The binder covers a face of the target built mostly from strands, bordered by loops and by part of a helix. The target is a DUF4920 domain-containing protein from Bacteroidota, and the binder is a nanobody. Every verdict on binding given here rests on a score that a model predicted for the interface; the structures were modelled too, and nothing was measured.

Target sequence: MKLYKVFCITLGISWLFLASACQQPINENKENTGKAMQTEHAALPPTGNFGAVIQADGSTDINSLSSAFVSENPVAVKVYGAVADVCQHSGCWLTLKQENGEDIMVNMKDESFSVPKDASGKKAWVEGIATREKLTVDVLKHMAADEGKSQEEIDAITLDSWKYTIEAVGVIIQ

Starting nanobody sequence: QVQLVESGGGLVQVGGSLRLSCVVSGSISRFIEMGWYRQAPGKRREMVADISKKGSTFYAGSVKGRFTISRDNAKKTSYLQMNNVKPEDTGVYYCRLVSLFMYWGQGTQVTVSS

Backbone model:
């Protein structure tokens, strides 16, 4: 039994090295203090639900956002689209790409949650409150003049336009 | 209406320096951050530098150590100090304000010549 005990201890040690390979995640989980720092450093998964839990069903394409403003501004919305940009400081805002307009600003309500900083190019679902601001013909003409547009281009501006923002309570990134 | 006006663009020699300014006019209900973006012909607009309301800064890797973003809150102005400029820094530079809405300036041309 001495040789067996020594052999078991040696095999146990080698086996513990194999189990230590399995425990290497646990040794990384010696994480005690480092776990806290590592968790803070790696704060968010690349996909999932952020903020309030929302469902993707019943959402509308971001390109149809104007249709939500039938009788109210601001208005509750649930929309989806492609993420163009994300805040690199804290992930407290993102933009959704439009086909025929400026990207739409999405703020995380009160900076109460963040989205992954690497979300650009991914699909997002956003639930929250949308607001629009009218850009009148006079404002648009003034902006065009400041941009150095020709008088012909300025005179062609005959319709009001809209600028949109969303204050999100929940976001899904896929 | 909130408006952003860039200035200070122009021709600069390789290795030279240039300072861009962006003045914000109008009432800002919510200040989150200001930034500078650039667009070369045929390319997408890309981030160059950002500064938060607390003064925290973030830079694109291509300009880190050469460019410095700053603010003067009293003048409602953001600055981009461009040092040791390179040909790839050529483009139209846009100021951006993140507020309740996102606002863009009209852009100012920077051309780096050899």
């Amino acid at each position: 039994m001495k040789l067996y005990k020594v052999f078991c201890i040696t095999l146990g040690i080698s086996w513990l090295f194999l189990a230590s390979a399995c425990q290497q995640p646990i040794n990384e989980n010696k994480e005690n203090t480092g776990k806290a720092m590592q968790t803070e450093h790696a704060a968010l998964p690349p996909t999932g639900n952020f903020g309030a839990v929302i469902q993707a069903d019943g959402s509308t394409d971001i390109n149809s956002l104007s249709s939500a403003f039938v009788s109210e501004n601001p208005v509750a919305v649930k929309v989806y689209g492609a993420v163009a940009d994300v805040c690199q400081h804290s992930g407290c805002w993102l933009t959704l790409k439009q086909e025929n307009g400026e990207d739409i600003m999405v703020n995380m309500k009160d900076e109460s949650f963040s989205v992954p900083k690497d979300a650009s190019g991914k699909k997002a679902w956003v639930e929250g409150i949308a607001t629009r601001e009218k850009l009148t013909v006079d404002v648009l003409k003034h902006m065009a003049a400041d941009e150095g547009k020709s008088q012909e281009e300025i005179d062609a501006i005959t319709l009001d336009s809209w600028k949109y923002t969303i204050e999100a309570v929940g976001v899904i990134i896929q | 209406q909130v408006q952003l006006v860039e200035s200070g663009g122009g021709l600069v020699q390789v290795g030279g320096s240039l300072r861009l300014s962006c003045v914000v006019s109008g009432s800002i209900s919510r200040f989150i951050e200001m930034g500078w973006y650039r667009q070369a012909p045929g390319k997408r607009r890309e981030m160059v530098a950002d500064i938060s309301k607390k003064g925290s800064t973030f830079y694109a890797g291509s300009v880190k150590g050469r460019f410095t973003i700053s603010r003067d809150n009293a003048k409602k102005t953001s600055y981009l100090q461009m040092n040791n400029v390179k040909p790839e820094d050529t483009g139209v530079y846009y100021c951006r304000l993140v507020s309740l809405f996102m606002y863009w300036g009209q852009g100012t041309q920077v051309t780096v010549s050899s």

Residues are numbered sequentially along each chain, so the nanobody numbers do not follow an antibody scheme. On the target, the strands present Asp85, Trp93, Thr95, Met105, Asn107, Thr131, Glu133, Lys163, Thr165 and Glu167. The loops add Gln88, His89 and Glu111, and the helix adds Val139, Met143 and Glu147. The face therefore mixes greasy, polar and charged patches. The model could not place the starting nanobody on it with confidence, so its contacts were unknown. It served as the first working design.

The first variant carried Leu100Phe, in the third binding loop (CDR3). With no reliable starting pose, no contacts could be assigned to the leucine. The variant ranked far higher and became the working design. Phe100 now packed against the target's Thr131, Thr165 and Glu167, while its backbone hydrogen-bonded to Asn107 and Thr165. The larger aromatic side chain probably offered more surface for packing than leucine did.

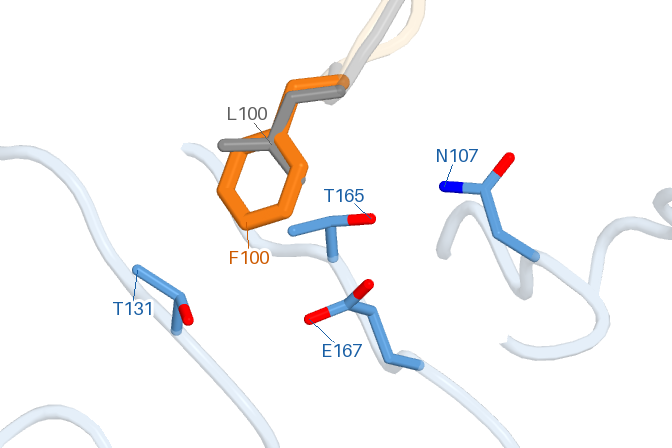
Close-up of Leu100Phe, with the old side chain in gray, the new one in orange and the target's Asn107, Thr131, Thr165 and Glu167 in blue. Each close-up shows one of several predicted models, with close polar atoms joined by dashes; the text follows the consensus of the predictions, so the two can differ.

The next variant combined three CDR3 replacements: Arg96Leu, Phe101Ala and Met102Tyr. In the working design, Arg96 lay against the target's Trp93. Phe101 packed against Glu133, Lys163, Tyr164 and Thr165, and Met102 against Trp93, Thr95 and Met105, with a backbone hydrogen bond to Lys163. The calculation strongly disfavored the trio, and the working design stayed. No reliable pose remained. Cutting Phe101 back to alanine removed a large packing surface, which may have contributed, but the three effects cannot be separated.

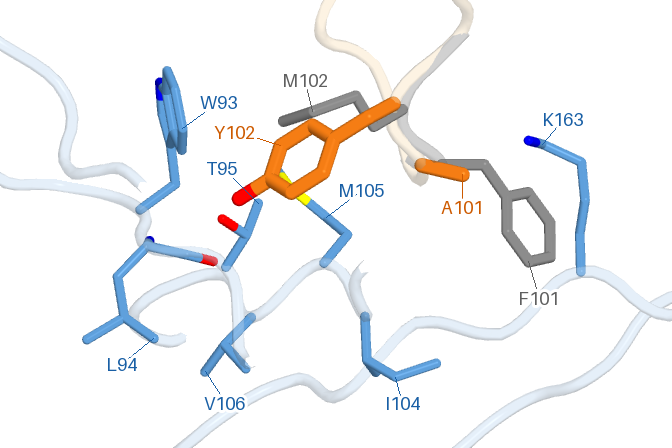
Close-up of Met102Tyr and Phe101Ala, with the variant laid onto the earlier design's pose, near the target's Trp93, Thr95, Met105 and Lys163.

Three replacements in the second binding loop (CDR2) followed: Asp50Ile, Ser52Asp and Thr57Ser. Asp50 and Ser52 both packed against the target's His89, which Thr57 only grazed. Together they were predicted to destabilize the complex severely, and the variant was dropped. Ile50 and Asp52 still reached His89, but Ser57 had no lasting contact. Elsewhere, the binder's Glu33 lost its packing and hydrogen bond to Trp93. That loss may account for part of the drop, though no single replacement can be blamed.

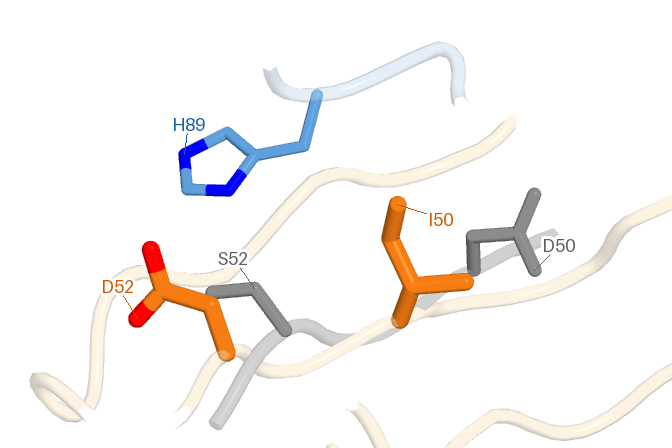
Close-up of Ser52Asp and Asp50Ile beside the target's His89.

Phe101Tyr was then tried alone, at the CDR3 position that packed against Glu133, Lys163, Tyr164 and Thr165. The variant ranked far lower, leaving the working design unchanged. The model no longer settled on a trustworthy pose. Tyrosine keeps the aromatic ring and adds only a hydroxyl, so the contacts offer no clear explanation.

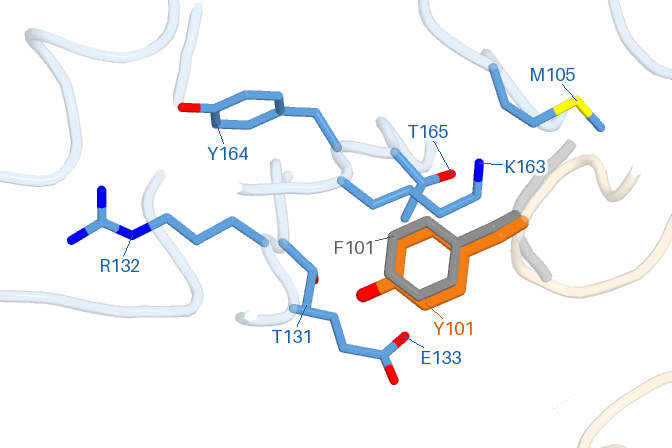
Close-up of Phe101Tyr near the target's Glu133, Lys163, Tyr164 and Thr165.

Ser56Thr changed a CDR2 residue that made only slight contact with His89. Its predicted effect was negative, though less severe than in the preceding variants, and it was not kept. Thr56 touched His89 no more than serine had, while the neighboring Lys53 lost its salt bridge with the target's Glu111. The extra bulk of threonine may have disturbed the loop.

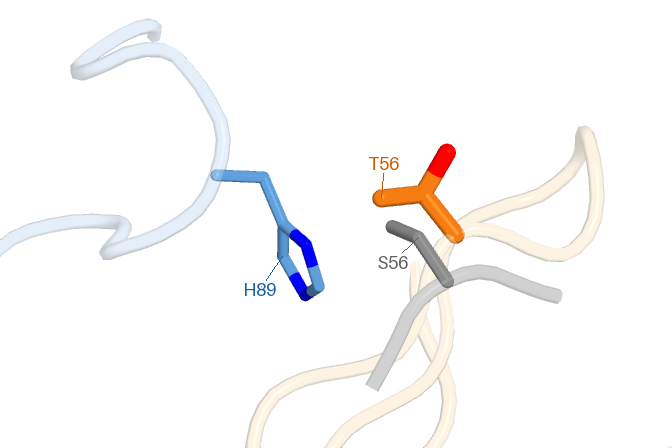
Close-up of Ser56Thr beside the target's His89.

Glu33Ser altered the first binding loop (CDR1), where the glutamate both packed against and hydrogen-bonded to the target's Trp93. The calculation disfavored this variant by a wide margin, and the working design stood. Confidence in the pose was lost. Serine is shorter and uncharged, so it probably could not replace what glutamate provided.

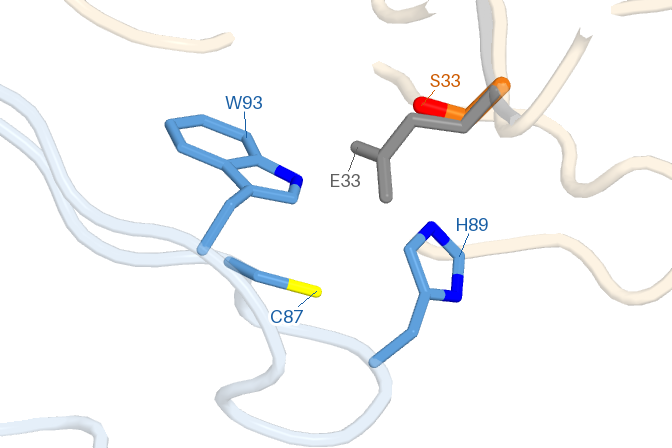
Close-up of Glu33Ser, with the variant laid onto the earlier design's pose, near the target's Cys87, His89 and Trp93.

Another variant joined Arg30Gly in CDR1, Ser52Asp in CDR2 and Phe101Tyr in CDR3. Arg30 had no lasting contact, Ser52 packed against His89, and Phe101 occupied the patch around Glu133 and Lys163. The combination was predicted to stabilize the complex and became the working design. Tyr101 kept all of phenylalanine's packing, and its side chain gained a hydrogen bond to the backbone of Glu133. Asp52 stayed on His89, and Gly30 touched nothing steadily. Phe100 lost its backbone bond to Asn107. The new polar contact of Tyr101 may have helped, but Phe101Tyr alone had fared badly, so the gain seems to depend on the company it kept.

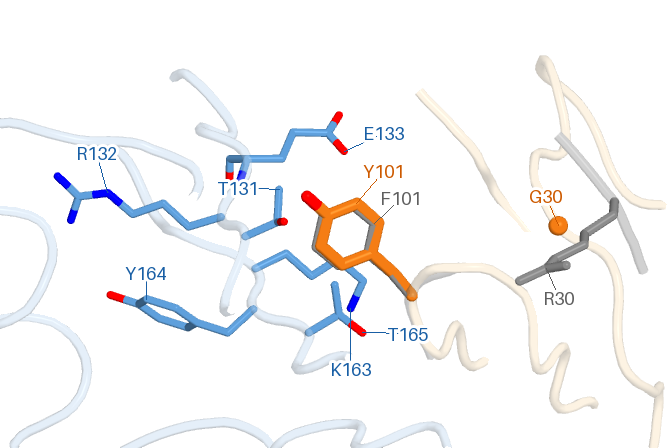
Close-up of Phe101Tyr and Arg30Gly near the target's Thr131, Glu133, Lys163, Tyr164 and Thr165.

Thr57Leu, Phe100Leu and Tyr103Glu came next as a set. Thr57 grazed His89; Phe100 packed against Thr131, Thr165 and Glu167 and kept a backbone hydrogen bond to Thr165; Tyr103 lay on Lys163. This variant ranked far lower and was set aside. No dependable pose survived. Returning position 100 to leucine removed the aromatic ring, a plausible contributor, but the other two replacements cloud the picture.

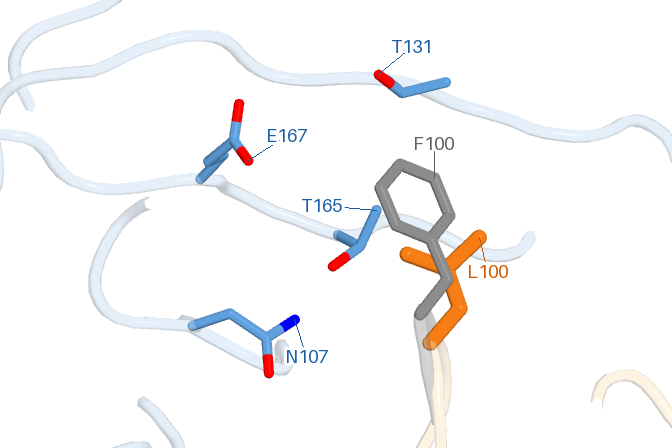
Close-up of Phe100Leu near the target's Asn107, Thr131, Thr165 and Glu167.

Tyr101His tested another ring at the position where tyrosine bonded to the backbone of Glu133 and packed against Glu133, Lys163, Tyr164 and Thr165. The predicted effect was strongly negative, so Tyr101 was retained. The interface could no longer be modelled with confidence. Histidine's smaller, more polar ring probably suited this packing surface less well.

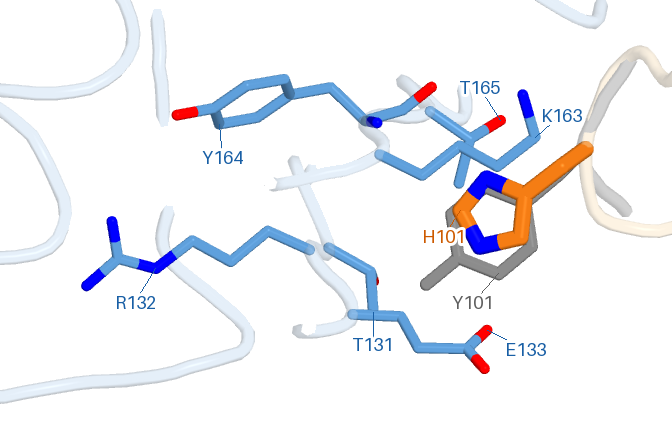
Close-up of Tyr101His, with the variant laid onto the earlier design's pose, near the target's Glu133, Lys163, Tyr164 and Thr165.

Three CDR2 replacements were then combined: Ile51Thr, Asp52Tyr and Phe58Leu. Ile51 brushed His89, Asp52 packed against it, and Phe58 packed against Gln88. The set was predicted to destabilize the complex greatly, and the working design remained in place. The nanobody shifted on the target, and none of the three new residues held a steady contact. Loss of the aromatic Phe58 may have mattered, but its share cannot be isolated.

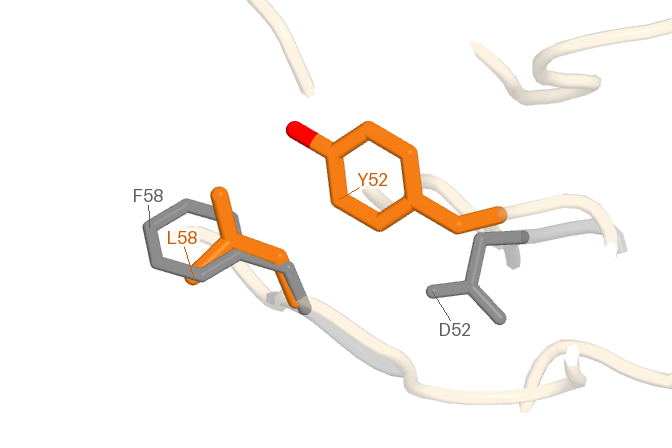
Close-up of Asp52Tyr and Phe58Leu, with the old binder laid onto the new pose and no target residue close enough to be drawn.

Ile32Lys placed a charged residue in CDR1, where isoleucine made only light contact with the target's Cys92, Trp93 and Met105. The calculation favored the variant, which became the working design. Lys32 packed against Asn107 and formed a salt bridge with Glu111. Elsewhere, Tyr37 gained a hydrogen bond to Asp85, and Phe100 regained its backbone bond to Asn107. The attraction between lysine and the acidic Glu111 is the likeliest reason.

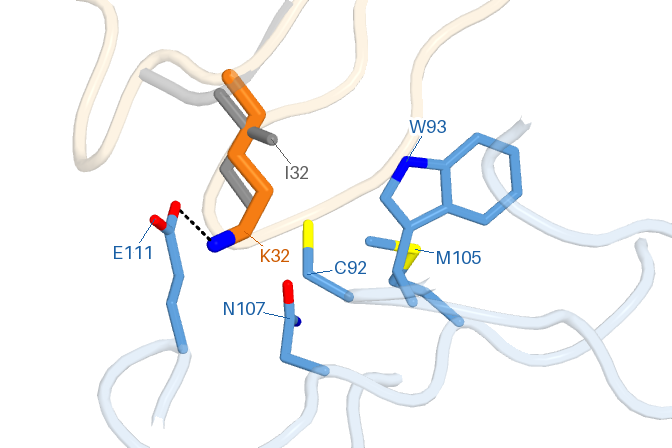
Close-up of Ile32Lys near the target's Trp93, Met105, Asn107 and Glu111.

Glu33Arg reversed the charge at the CDR1 position that packed against and hydrogen-bonded to Trp93. It ranked far lower, and Glu33 stayed. The model gave no reliable placement. Arginine has ample length but the opposite charge, which suggests that reach alone was not enough here.

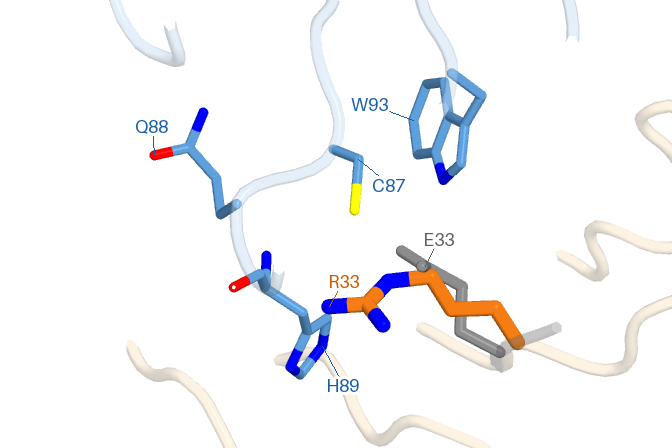
Close-up of Glu33Arg, with the variant laid onto the earlier design's pose, near the target's Gln88, His89 and Trp93.

Lys32Gly, Glu33Val and Asp50Leu were introduced together. Lys32 held the salt bridge with Glu111 and packed against Asn107, Glu33 held Trp93, and Asp50 hydrogen-bonded to His89 and packed against it. The predicted effect was heavily negative, and the variant went no further. The confident pose disappeared. All three replacements removed charge from residues with polar contacts, a likely cause as a group, although none can be singled out.

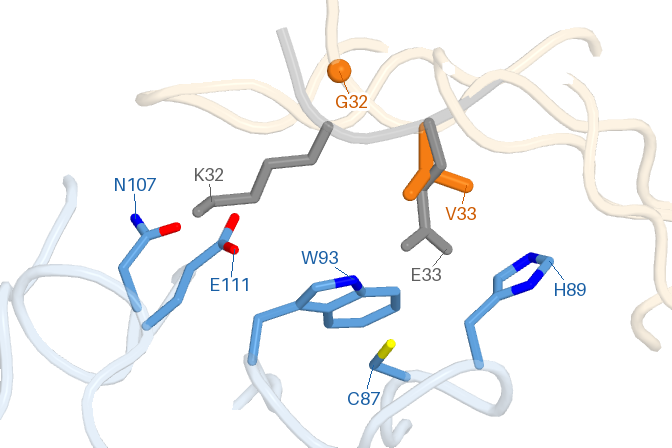
Close-up of Glu33Val and Lys32Gly, with the variant laid onto the earlier design's pose, near the target's Trp93, Asn107 and Glu111.

The following variant paired two CDR2 replacements, Asp52Glu and Thr57Arg, with Val98Leu in CDR3. Asp52 packed against His89, Thr57 grazed it, and Val98 packed against Trp93 and Met105. The variant was strongly disfavored by the calculation and was discarded. Yet all three new residues kept their predecessors' contacts. The losses lay elsewhere: Tyr37's bond to Asp85, Phe100's backbone bond to Asn107, and Met102's packing against Trp93. These may reflect a disturbed fit, but the contacts do not show which replacement was responsible.

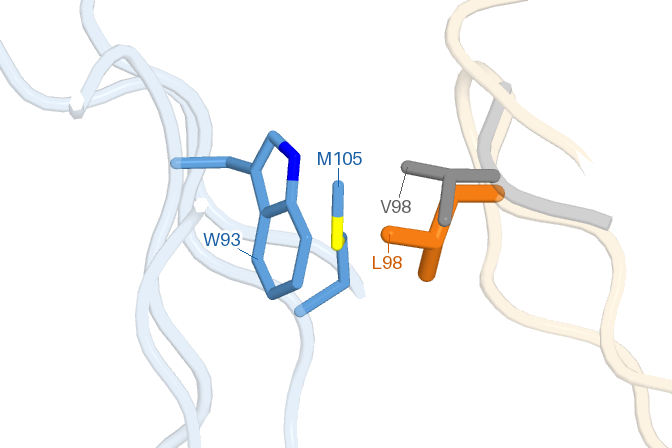
Close-up of Val98Leu near the target's Trp93 and Met105.

Glu33Trp put a large aromatic residue where glutamate met Trp93 through packing and a hydrogen bond. The complex was predicted to be strongly destabilized, and the working design kept Glu33. Again, no trustworthy pose emerged. Tryptophan offers plenty of packing surface but no negative charge, so that charge was probably important.

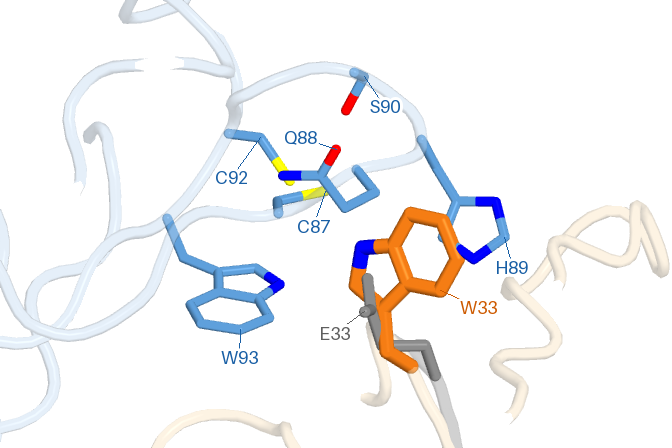
Close-up of Glu33Trp, with the variant laid onto the earlier design's pose, near the target's His89, Cys92 and Trp93.

Tyr103Trp exchanged one large aromatic residue for another in CDR3, where tyrosine packed against Lys163. The variant ranked about level with the working design, which was left unchanged. Trp103 kept Lys163 and added Leu135, and Lys32 gained packing against Met105. Against this, Asp50 lost its packing on His89, and the binder's Arg44 came near the target's Lys97, which carries the same charge. These gains and losses may roughly have cancelled.

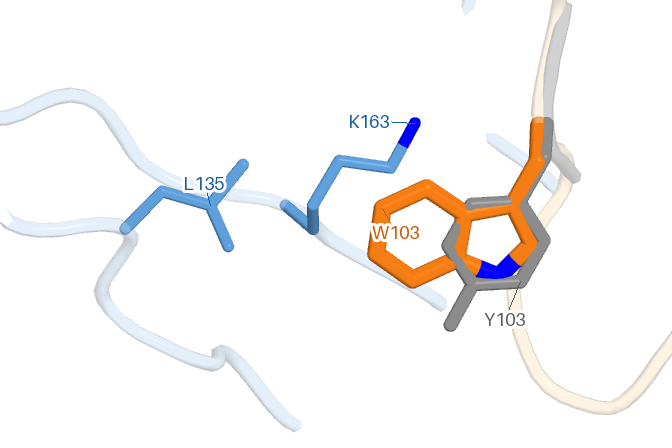
Close-up of Tyr103Trp near the target's Leu135 and Lys163.

The best design overall was therefore the one carrying Leu100Phe, Arg30Gly, Ser52Asp, Phe101Tyr and Ile32Lys. It ranked far higher than the starting nanobody, and its modelled interface was confident.

Final nanobody sequence: QVQLVESGGGLVQVGGSLRLSCVVSGSISGFKEMGWYRQAPGKRREMVADIDKKGSTFYAGSVKGRFTISRDNAKKTSYLQMNNVKPEDTGVYYCRLVSFYMYWGQGTQVTVSS

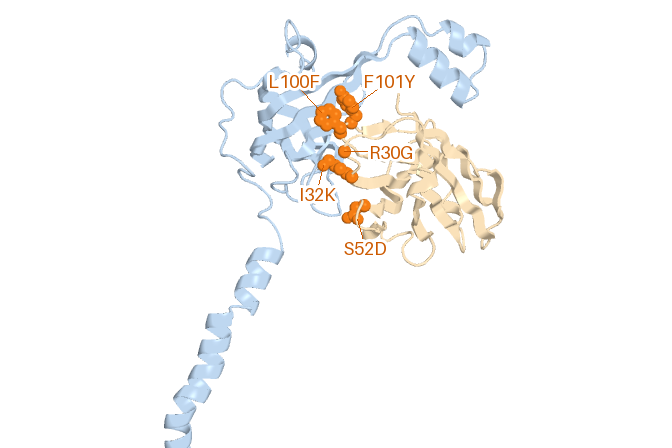
The whole final complex, with the target in pale blue, the binder in pale orange and the side chains that differ from the start shown as orange spheres.

The predictions favored a binder that matches this target's mixed surface patch by patch. The clearest demand was at position 33, where glutamate met Trp93: serine, arginine and tryptophan each failed alone, so an acidic residue looked best among those tried. Position 32 favored lysine, opposite the acidic Glu111. Position 100 favored phenylalanine over leucine beside Thr131, Thr165 and Glu167. Position 101 called for a large aromatic residue over Glu133, Lys163, Tyr164 and Thr165. Histidine failed there alone, and the success of tyrosine depended on accompanying replacements. At position 103, tyrosine and tryptophan were predicted to serve equally well on Lys163.

Other positions supported this core with less certainty. Asp50 and Asp52 faced His89, Lys53 paired with Glu111, and Phe58 covered Gln88. Arg96 formed a salt bridge with Asp85 and packed against Trp93, while Val98 and Met102 covered Trp93 and Met105. Most of these were replaced only in combinations, so their individual value remains open. At the framework edge, Gln1, Gln3 and Gln106 reached the helix around Val139, Met143 and Glu147.

The predictions advise against removing the acid at position 33, shrinking the aromatic residues at 100 and 101, or replacing several contact residues in CDR2 at once. Even a residue with little contact of its own deserves care, since Ser56Thr coincided with the loss of a neighboring salt bridge.